Nanobody design against a Sulfurovum META domain-containing protein

The target is a META domain-containing protein from unclassified Sulfurovum, possibly just one domain of it: MLNKKSLIATLLVSLCTSSLSAQTKSVDLDDLHGNWHLRTMDGKDVRKARAILDFDAKNMKLNGFDGCNRMSSELKTNNETLKSTKLAATRMGCRQSIHSYVRKRLHRTVKEGFTVTEATQNGIEGILVKSSKHELFFKWMSS

The starting nanobody, numbered sequentially rather than by an antibody scheme, is: QVQLQESGGGLVQAGGSLRLSCAASGNIDSPLRMGWYRQAPGKEREFVAAISRAGRTEYADSVKGRFTISRDNAKNTVYLQMNSLKPEDTAVYYCASGTGYYWGQGTQVTVSS

A model of the two together, with the target as the first chain:
Amino acid sequence: MLNKKSLIATLLVSLCTSSLSAQTKSVDLDDLHGNWHLRTMDGKDVRKARAILDFDAKNMKLNGFDGCNRMSSELKTNNETLKSTKLAATRMGCRQSIHSYVRKRLHRTVKEGFTVTEATQNGIEGILVKSSKHELFFKWMSS
Amino acid sequence: QVQLQESGGGLVQAGGSLRLSCAASGNIDSPLRMGWYRQAPGKEREFVAAISRAGRTEYADSVKGRFTISRDNAKNTVYLQMNSLKPEDTAVYYCASGTGYYWGQGTQVTVSS
Repeated sequence: MLNKKSLIATLLVSLCTSSLSAQTKSVDLDDLHGNWHLRTMDGKDVRKARAILDFDAKNMKLNGFDGCNRMSSELKTNNETLKSTKLAATRMGCRQSIHSYVRKRLHRTVKEGFTVTEATQNGIEGILVKSSKHELFFKWMSS
Repeated sequence: QVQLQESGGGLVQAGGSLRLSCAASGNIDSPLRMGWYRQAPGKEREFVAAISRAGRTEYADSVKGRFTISRDNAKNTVYLQMNSLKPEDTAVYYCASGTGYYWGQGTQVTVSS
């Protein structure tokens, strides 16, 4: 009983081989263009921080809202790794909270370098932004 | 949360054309990648085509030049235009999200010789 629906999803293993092929090309920079809401960070729900990454693929910029402040940076790429350089942020107050927790780790993530893959979390289609220290899940922002 | 609904399948003579549609619902905005897969009787399900939100396409070698995938992001709908159909294209065609998490129920395409 417990296996019928999961076995059907698992028996789409032939589709997993197709998905593995898709994963090697999963998220091109052009598909990142636009705004993405941060939902989870290292498995923790951080939606209340209202953090946003704003990829400007045409101008190679990575901007956003870090939970406390607007931020801007230049986006660099090396193979499949993306990185912010010249990261600057406004200096509005940032009290100890989920907002400051997110700000610190979001800055670390984008500055150290990250990869991006497609993912689904709790039925939400989005992207996983992974660095050596952190794993962040974002959902697309509709216009 | 998301439902995928295929339509447009049917019976067609070899050399003919069909257009499949896949409507995504469930309050999903502009899915990142969407794709078409097919499964013929006695065969494993195989990749057919995929399209990213930015419009970047991929095709299986067996359909390149004959099939065209497109999308209307405002309608959350993906299309597969199938031209120069062959009996070998006979299969159930499935729409799926790029992660493989969401799947439609499939639409039958039968190409008679």

All structures here are modeled, so read every effect on binding as a prediction, not a measurement.

Trial 1. T99→S, in CDR3 of the starting template, decreases predicted affinity. The threonine hydrogen-bonds to target T120 and E125 and rests against target E118 and A119. Serine keeps both bonds and the A119 contact, but trades the E118 packing for a backbone hydrogen bond. Binder S97 also gains a bond to target E125. With the polar contacts intact, the likely cost is threonine's methyl group, which fills space and restricts how the hydroxyl turns.

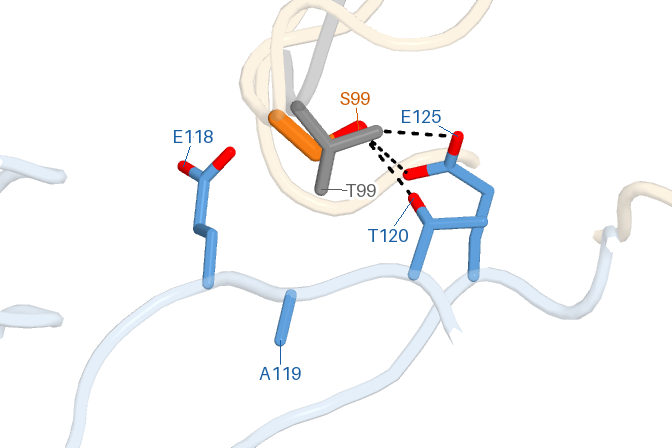
T99→S near target E118, A119, T120 and E125, with the old side chain gray, the new one orange and target residues blue. Here and below, any dashes link polar atoms that lie close in one sampled model; the text goes by what most predictions agree on, which may be fewer bonds.

Trial 2. With S52→Q in CDR2, predicted binding is greatly reduced. The short serine hydrogen-bonds to D31, in a target helix, whereas glutamine only leans against it, and the pose shifts. Glutamine can donate hydrogen bonds too, but its amide probably reaches too far to make this one. Binder S97 again picks up target E125, without rescuing the design.

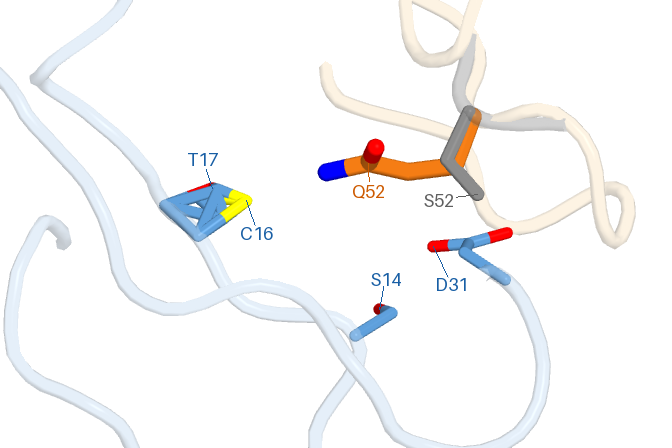
S52→Q with target D31, S14, C16 and T17, the old binder overlaid on the new pose.

Trial 3. D29→E/S52→G/Y101→W ranks lower than the template. In CDR1, E29 keeps the hydrogen bond to target S142 but no longer packs there. G52 has no hydroxyl and only grazes target D31. In CDR3, W101 covers target T120 and G123 just as tyrosine does, so the larger ring finds no new partner. The lost D31 bond is a plausible cause, though the three edits cannot be separated.

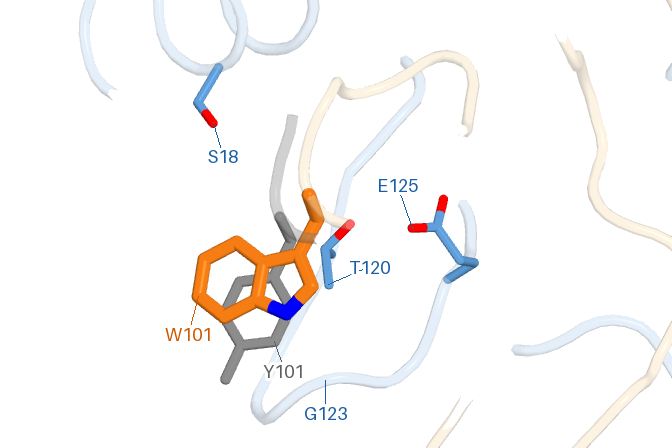
Y101→W beside target S18, T120, G123 and E125.

Trial 4. The CDR3 edit Y102→K is predicted to diminish binding. Tyrosine hydrogen-bonds to the backbone of target G123 and lies against G123 and E125. Lysine keeps the bond but loses the packing, and forms no salt bridge with E125. The pose also shifts, bringing binder R33 close to the like charge of target K25. This suggests that the flat ring supplies support that a flexible chain cannot.

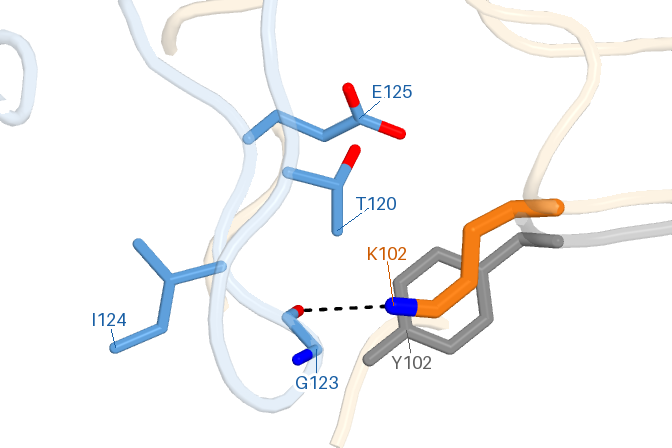
Y102→K with target T120, G123, I124 and E125.

Trial 5. Predicted affinity decreases with I28→V/S97→V/G100→V. Neither position 28 in CDR1 nor position 100 in CDR3 has a steady target contact before or after, and position 97 only brushes target E125 either way. The losses appear next door: as the pose shifts, binder T99 loses its bond to target E125 and binder Y101 comes off target G123. Branched valines may reshape CDR3, particularly in place of a glycine, but no single edit is isolated.

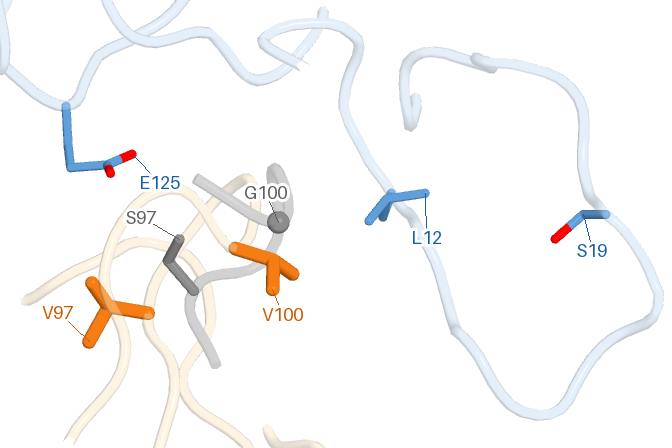
G100→V and S97→V, shown with target L12, S19 and E125.

Trial 6. S52→F/R56→I/G98→V is predicted to be severely damaging. The edits remove the S52 hydrogen bond to target D31 and the R56 salt bridges to target D28 and D30. The nanobody docks differently, with F52 on target E125 and W140, I56 on E125, and V98, whose glycine predecessor hardly reaches target E118, on D30 and D31. Hydrophobic side chains offer carboxylates neither charge nor hydrogen bonds, which probably explains why CDR2 leaves this acidic patch.

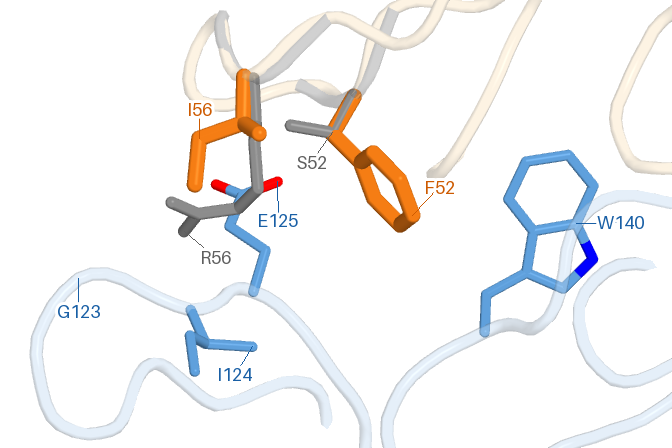
R56→I and S52→F with target G123, I124, E125 and W140, the old binder overlaid on the new pose.

Trial 7. D29→G is predicted to boost binding. The aspartate's hydrogen bond and packing with target S142 disappear, and glycine itself makes only glancing contact with target I124 and E125. Its neighbors gain as the pose shifts: binder I28 forms a backbone-to-backbone hydrogen bond with target E125, binder S30 settles on target W140, and the backbone of binder L32 bonds to target E118. Glycine's small size and flexibility plausibly let CDR1 lie closer to the target's strands. This design becomes the template.

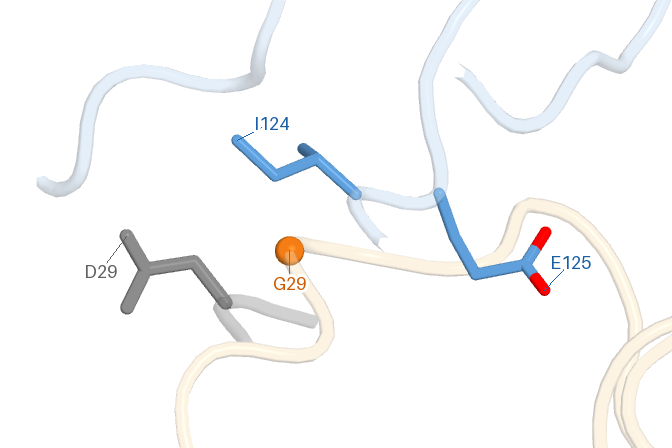
D29→G near target I124 and E125, the old binder overlaid on the new pose.

Trial 8. L32→F/A54→Y/T99→Q ranks far lower. In the template, binder L32 nestles among target V27, W36, E118 and I127, A54 sits on target D30 and D31 with a backbone bond to D31, and T99 bonds to target T120 and E125. The edits enlarge a well-connected residue in each CDR, so crowding is a reasonable guess. The model finds no reliable placement, however, leaving no new contacts to interpret.

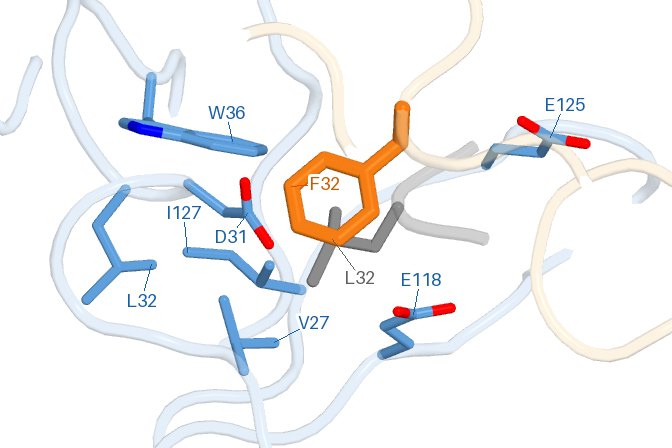
L32→F among target V27, D31, L32, W36, E118, E125 and I127.

Trial 9. With I28→T/G29→R/S52→I, predicted affinity decreases sharply. The binding mode changes, and T28 loses both the backbone bond and the packing that I28 has with target E125. R29 makes a salt bridge to target E118 and a hydrogen bond to the backbone of target S26, while I52 leaves target D31 for E125. An attractive new ion pair apparently does not compensate for losing the existing CDR1 and CDR2 anchors.

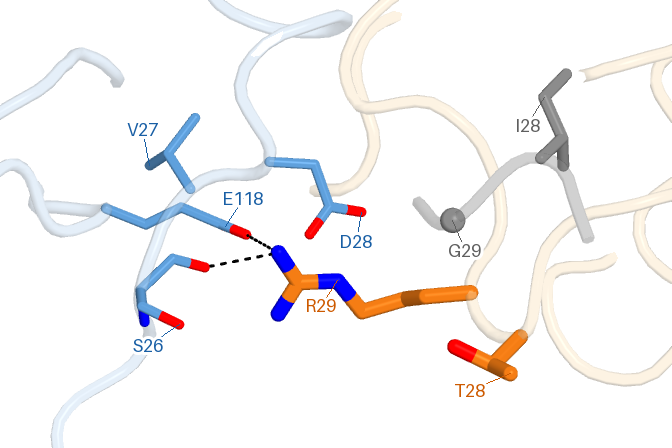
G29→R and I28→T with target S26, V27, D28 and E118, the old binder overlaid on the new pose.

Trial 10. R56→Y/G98→T/T99→V is predicted to diminish binding greatly. Tyrosine cannot replace the template's salt bridge from R56 to target D28. Valine has threonine's shape but lacks its hydroxyl, and the bonds to target T120 and E125 are gone. In a different pose, Y56 lies on target E125 and W140, V99 on W140, and T98 on D30, D31 and H33, with a bond to D31. Either polar loss could drive the rearrangement, as could adding bulk at 98.

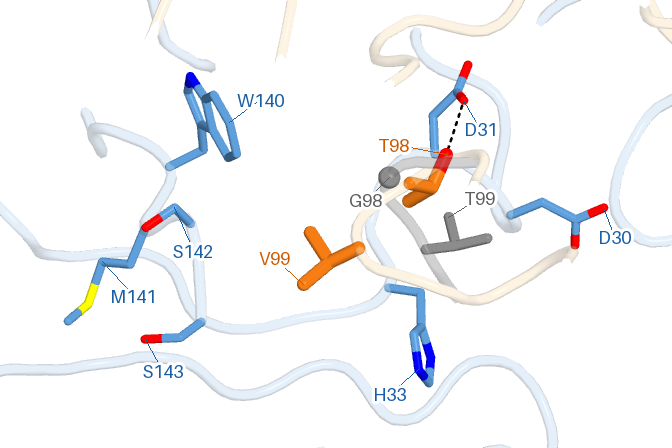
T99→V and G98→T with target D30, D31, H33, W140 and M141, the old binder overlaid on the new pose.

Trial 11. Predicted binding is much reduced by S52→D/S97→T/Y101→E. D52 puts a negative charge beside target D31, turning a hydrogen bond into a likely repulsion. T97 touches target E125 without the bond that S97 makes in this template, and E101 keeps target T120 but loses G123. Binder L32 and R33 also lose their backbone bonds to target E118. Adding carboxylates against an acidic surface looks unfavorable, although the cost may be shared among the edits.

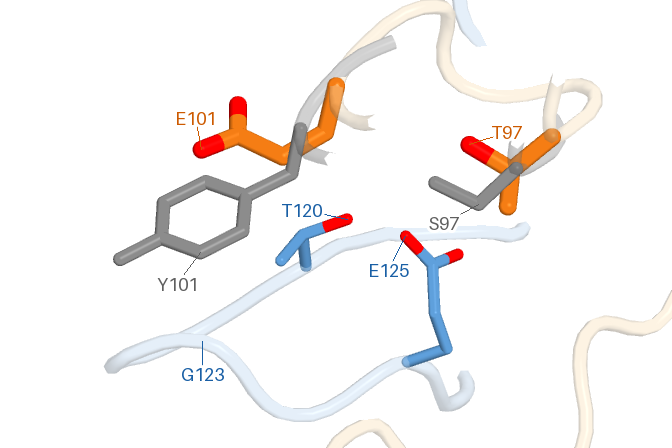
Y101→E and S97→T beside target T120, G123 and E125.

Trial 12. G29→D/A54→Y/T99→Q is predicted to be highly damaging. The nanobody takes another pose, in which the restored D29 has no steady partner. Y54 moves from target D30 and D31 to E118 and E125, hydrogen-bonding to E118. Q99 abandons the T120 and E125 site for target G34 and N35, bonding to the N35 backbone. Both designs containing A54→Y/T99→Q rank far lower, which casts suspicion on the pair without singling out either edit.

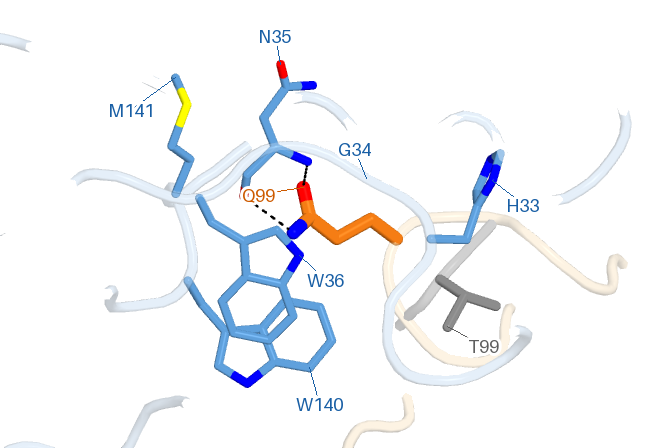
T99→Q with target H33, G34, N35, W36 and W140, the old binder overlaid on the new pose.

Trial 13. On its own, L32→F strongly decreases predicted affinity. Phenylalanine touches the same target residues as leucine (V27, W36, E118 and I127) but loses the backbone bond to E118. Meanwhile binder R33 gains a salt bridge to E118 and contact with target K25. These changes do not account well for so large a drop, though the rigid ring may fit the pocket less comfortably. This edit alone could explain much of trial 8.

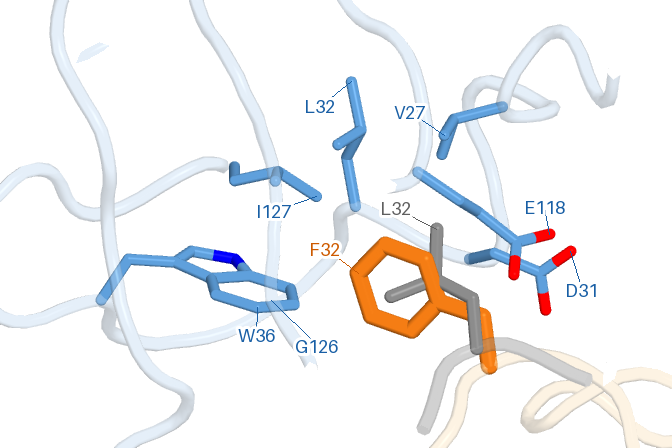
L32→F surrounded by target V27, D31, L32, W36, E118, G126 and I127.

Trial 14. N27→H/A54→R/Y101→V ranks higher than the template. R54 swaps alanine's backbone bond to target D31 for a hydrogen bond to the backbone of target D30, and extends along D31 and H33. A positive charge should suit this acidic helix, although no salt bridge forms. In CDR1, H27 gives up a bond to target K139 and only skims G123 and I124, while V101 keeps T120 but not G123. Binder R33 gains packing on target E118, binder S30 leaves target W140, and binder L32 loses target I127 and its E118 backbone bond. R54 is a tempting explanation, but the gain belongs to the three edits together, and all carry forward into the new template.

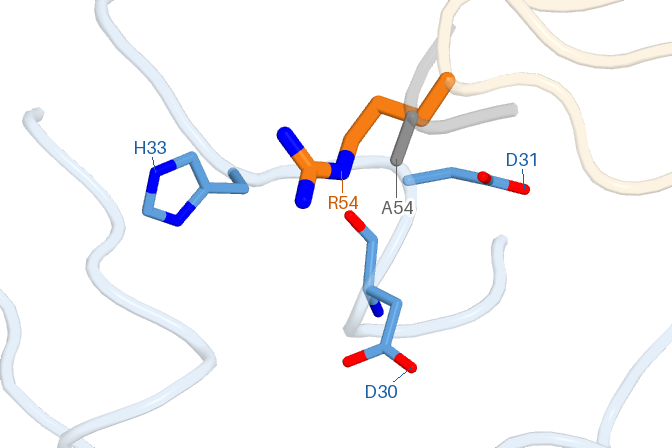
A54→R alongside target D30, D31 and H33.

Trial 15. R56→I is predicted to diminish binding drastically. In this template the arginine forms a salt bridge with target D30, and with isoleucine the model cannot place the nanobody with confidence. Because the edit is made alone, it supports the idea that this positive charge anchors CDR2, in line with trials 6 and 10.

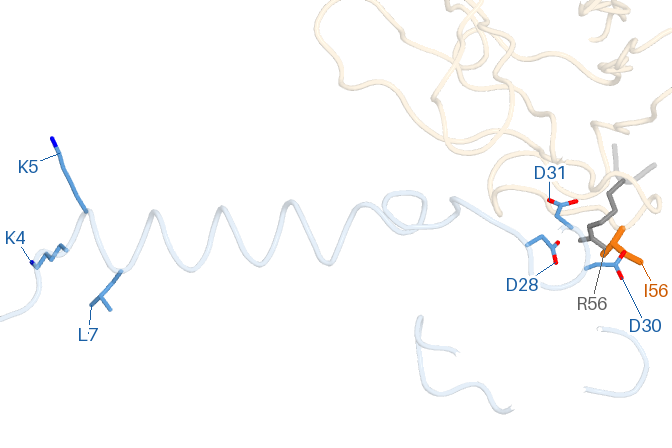
R56→I with target D28, D30, D31, K4, K5 and L7.

The best design overall comes from trial 14 and carries N27→H/D29→G/A54→R/Y101→V. It ranks higher than the start, and its predicted interface is moderately confident.

Its sequence is: QVQLQESGGGLVQAGGSLRLSCAASGHIGSPLRMGWYRQAPGKEREFVAAISRRGRTEYADSVKGRFTISRDNAKNTVYLQMNSLKPEDTAVYYCASGTGVYWGQGTQVTVSS

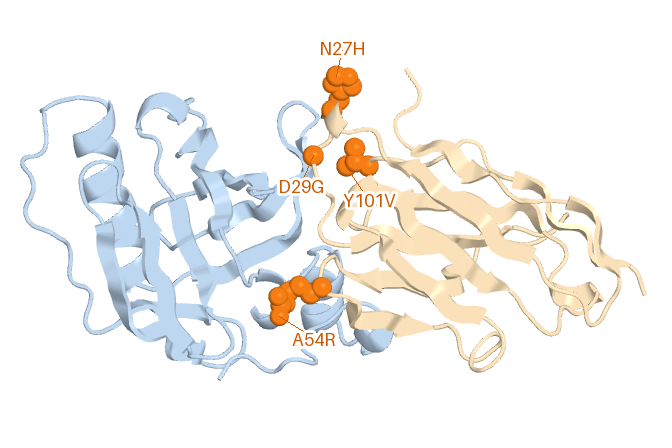
The whole final complex, with the target pale blue, the binder pale orange and side chains that differ from the start as orange spheres.

At the target's acidic D28, D30 and D31 patch, the predictions favor a CDR2 with arginine at 56 for a salt bridge and a small hydroxyl, serine, at 52 for the D31 bond. Arginine also fits at 54, though it is only tested in combination.

Along the target's stretch from E118 to E125, they favor threonine at binder 99, with both hydroxyl and methyl, and tyrosine at 102, with S97 adding a bond to E125. Position 101 can be as small as valine. In CDR1, they favor leucine at 32 against target V27 and W36, and glycine at 29, which appears to let the backbone of binder I28 pair with target E125.

They argue against a long, hydrophobic or acidic side chain at 52, losing the charge at 56, a phenylalanine ring at 32, and replacing the hydroxyl at 99. Combinations that add bulk at binder G98 or G100 also rank lower, and new contacts never make up for losing the original binding mode in these models.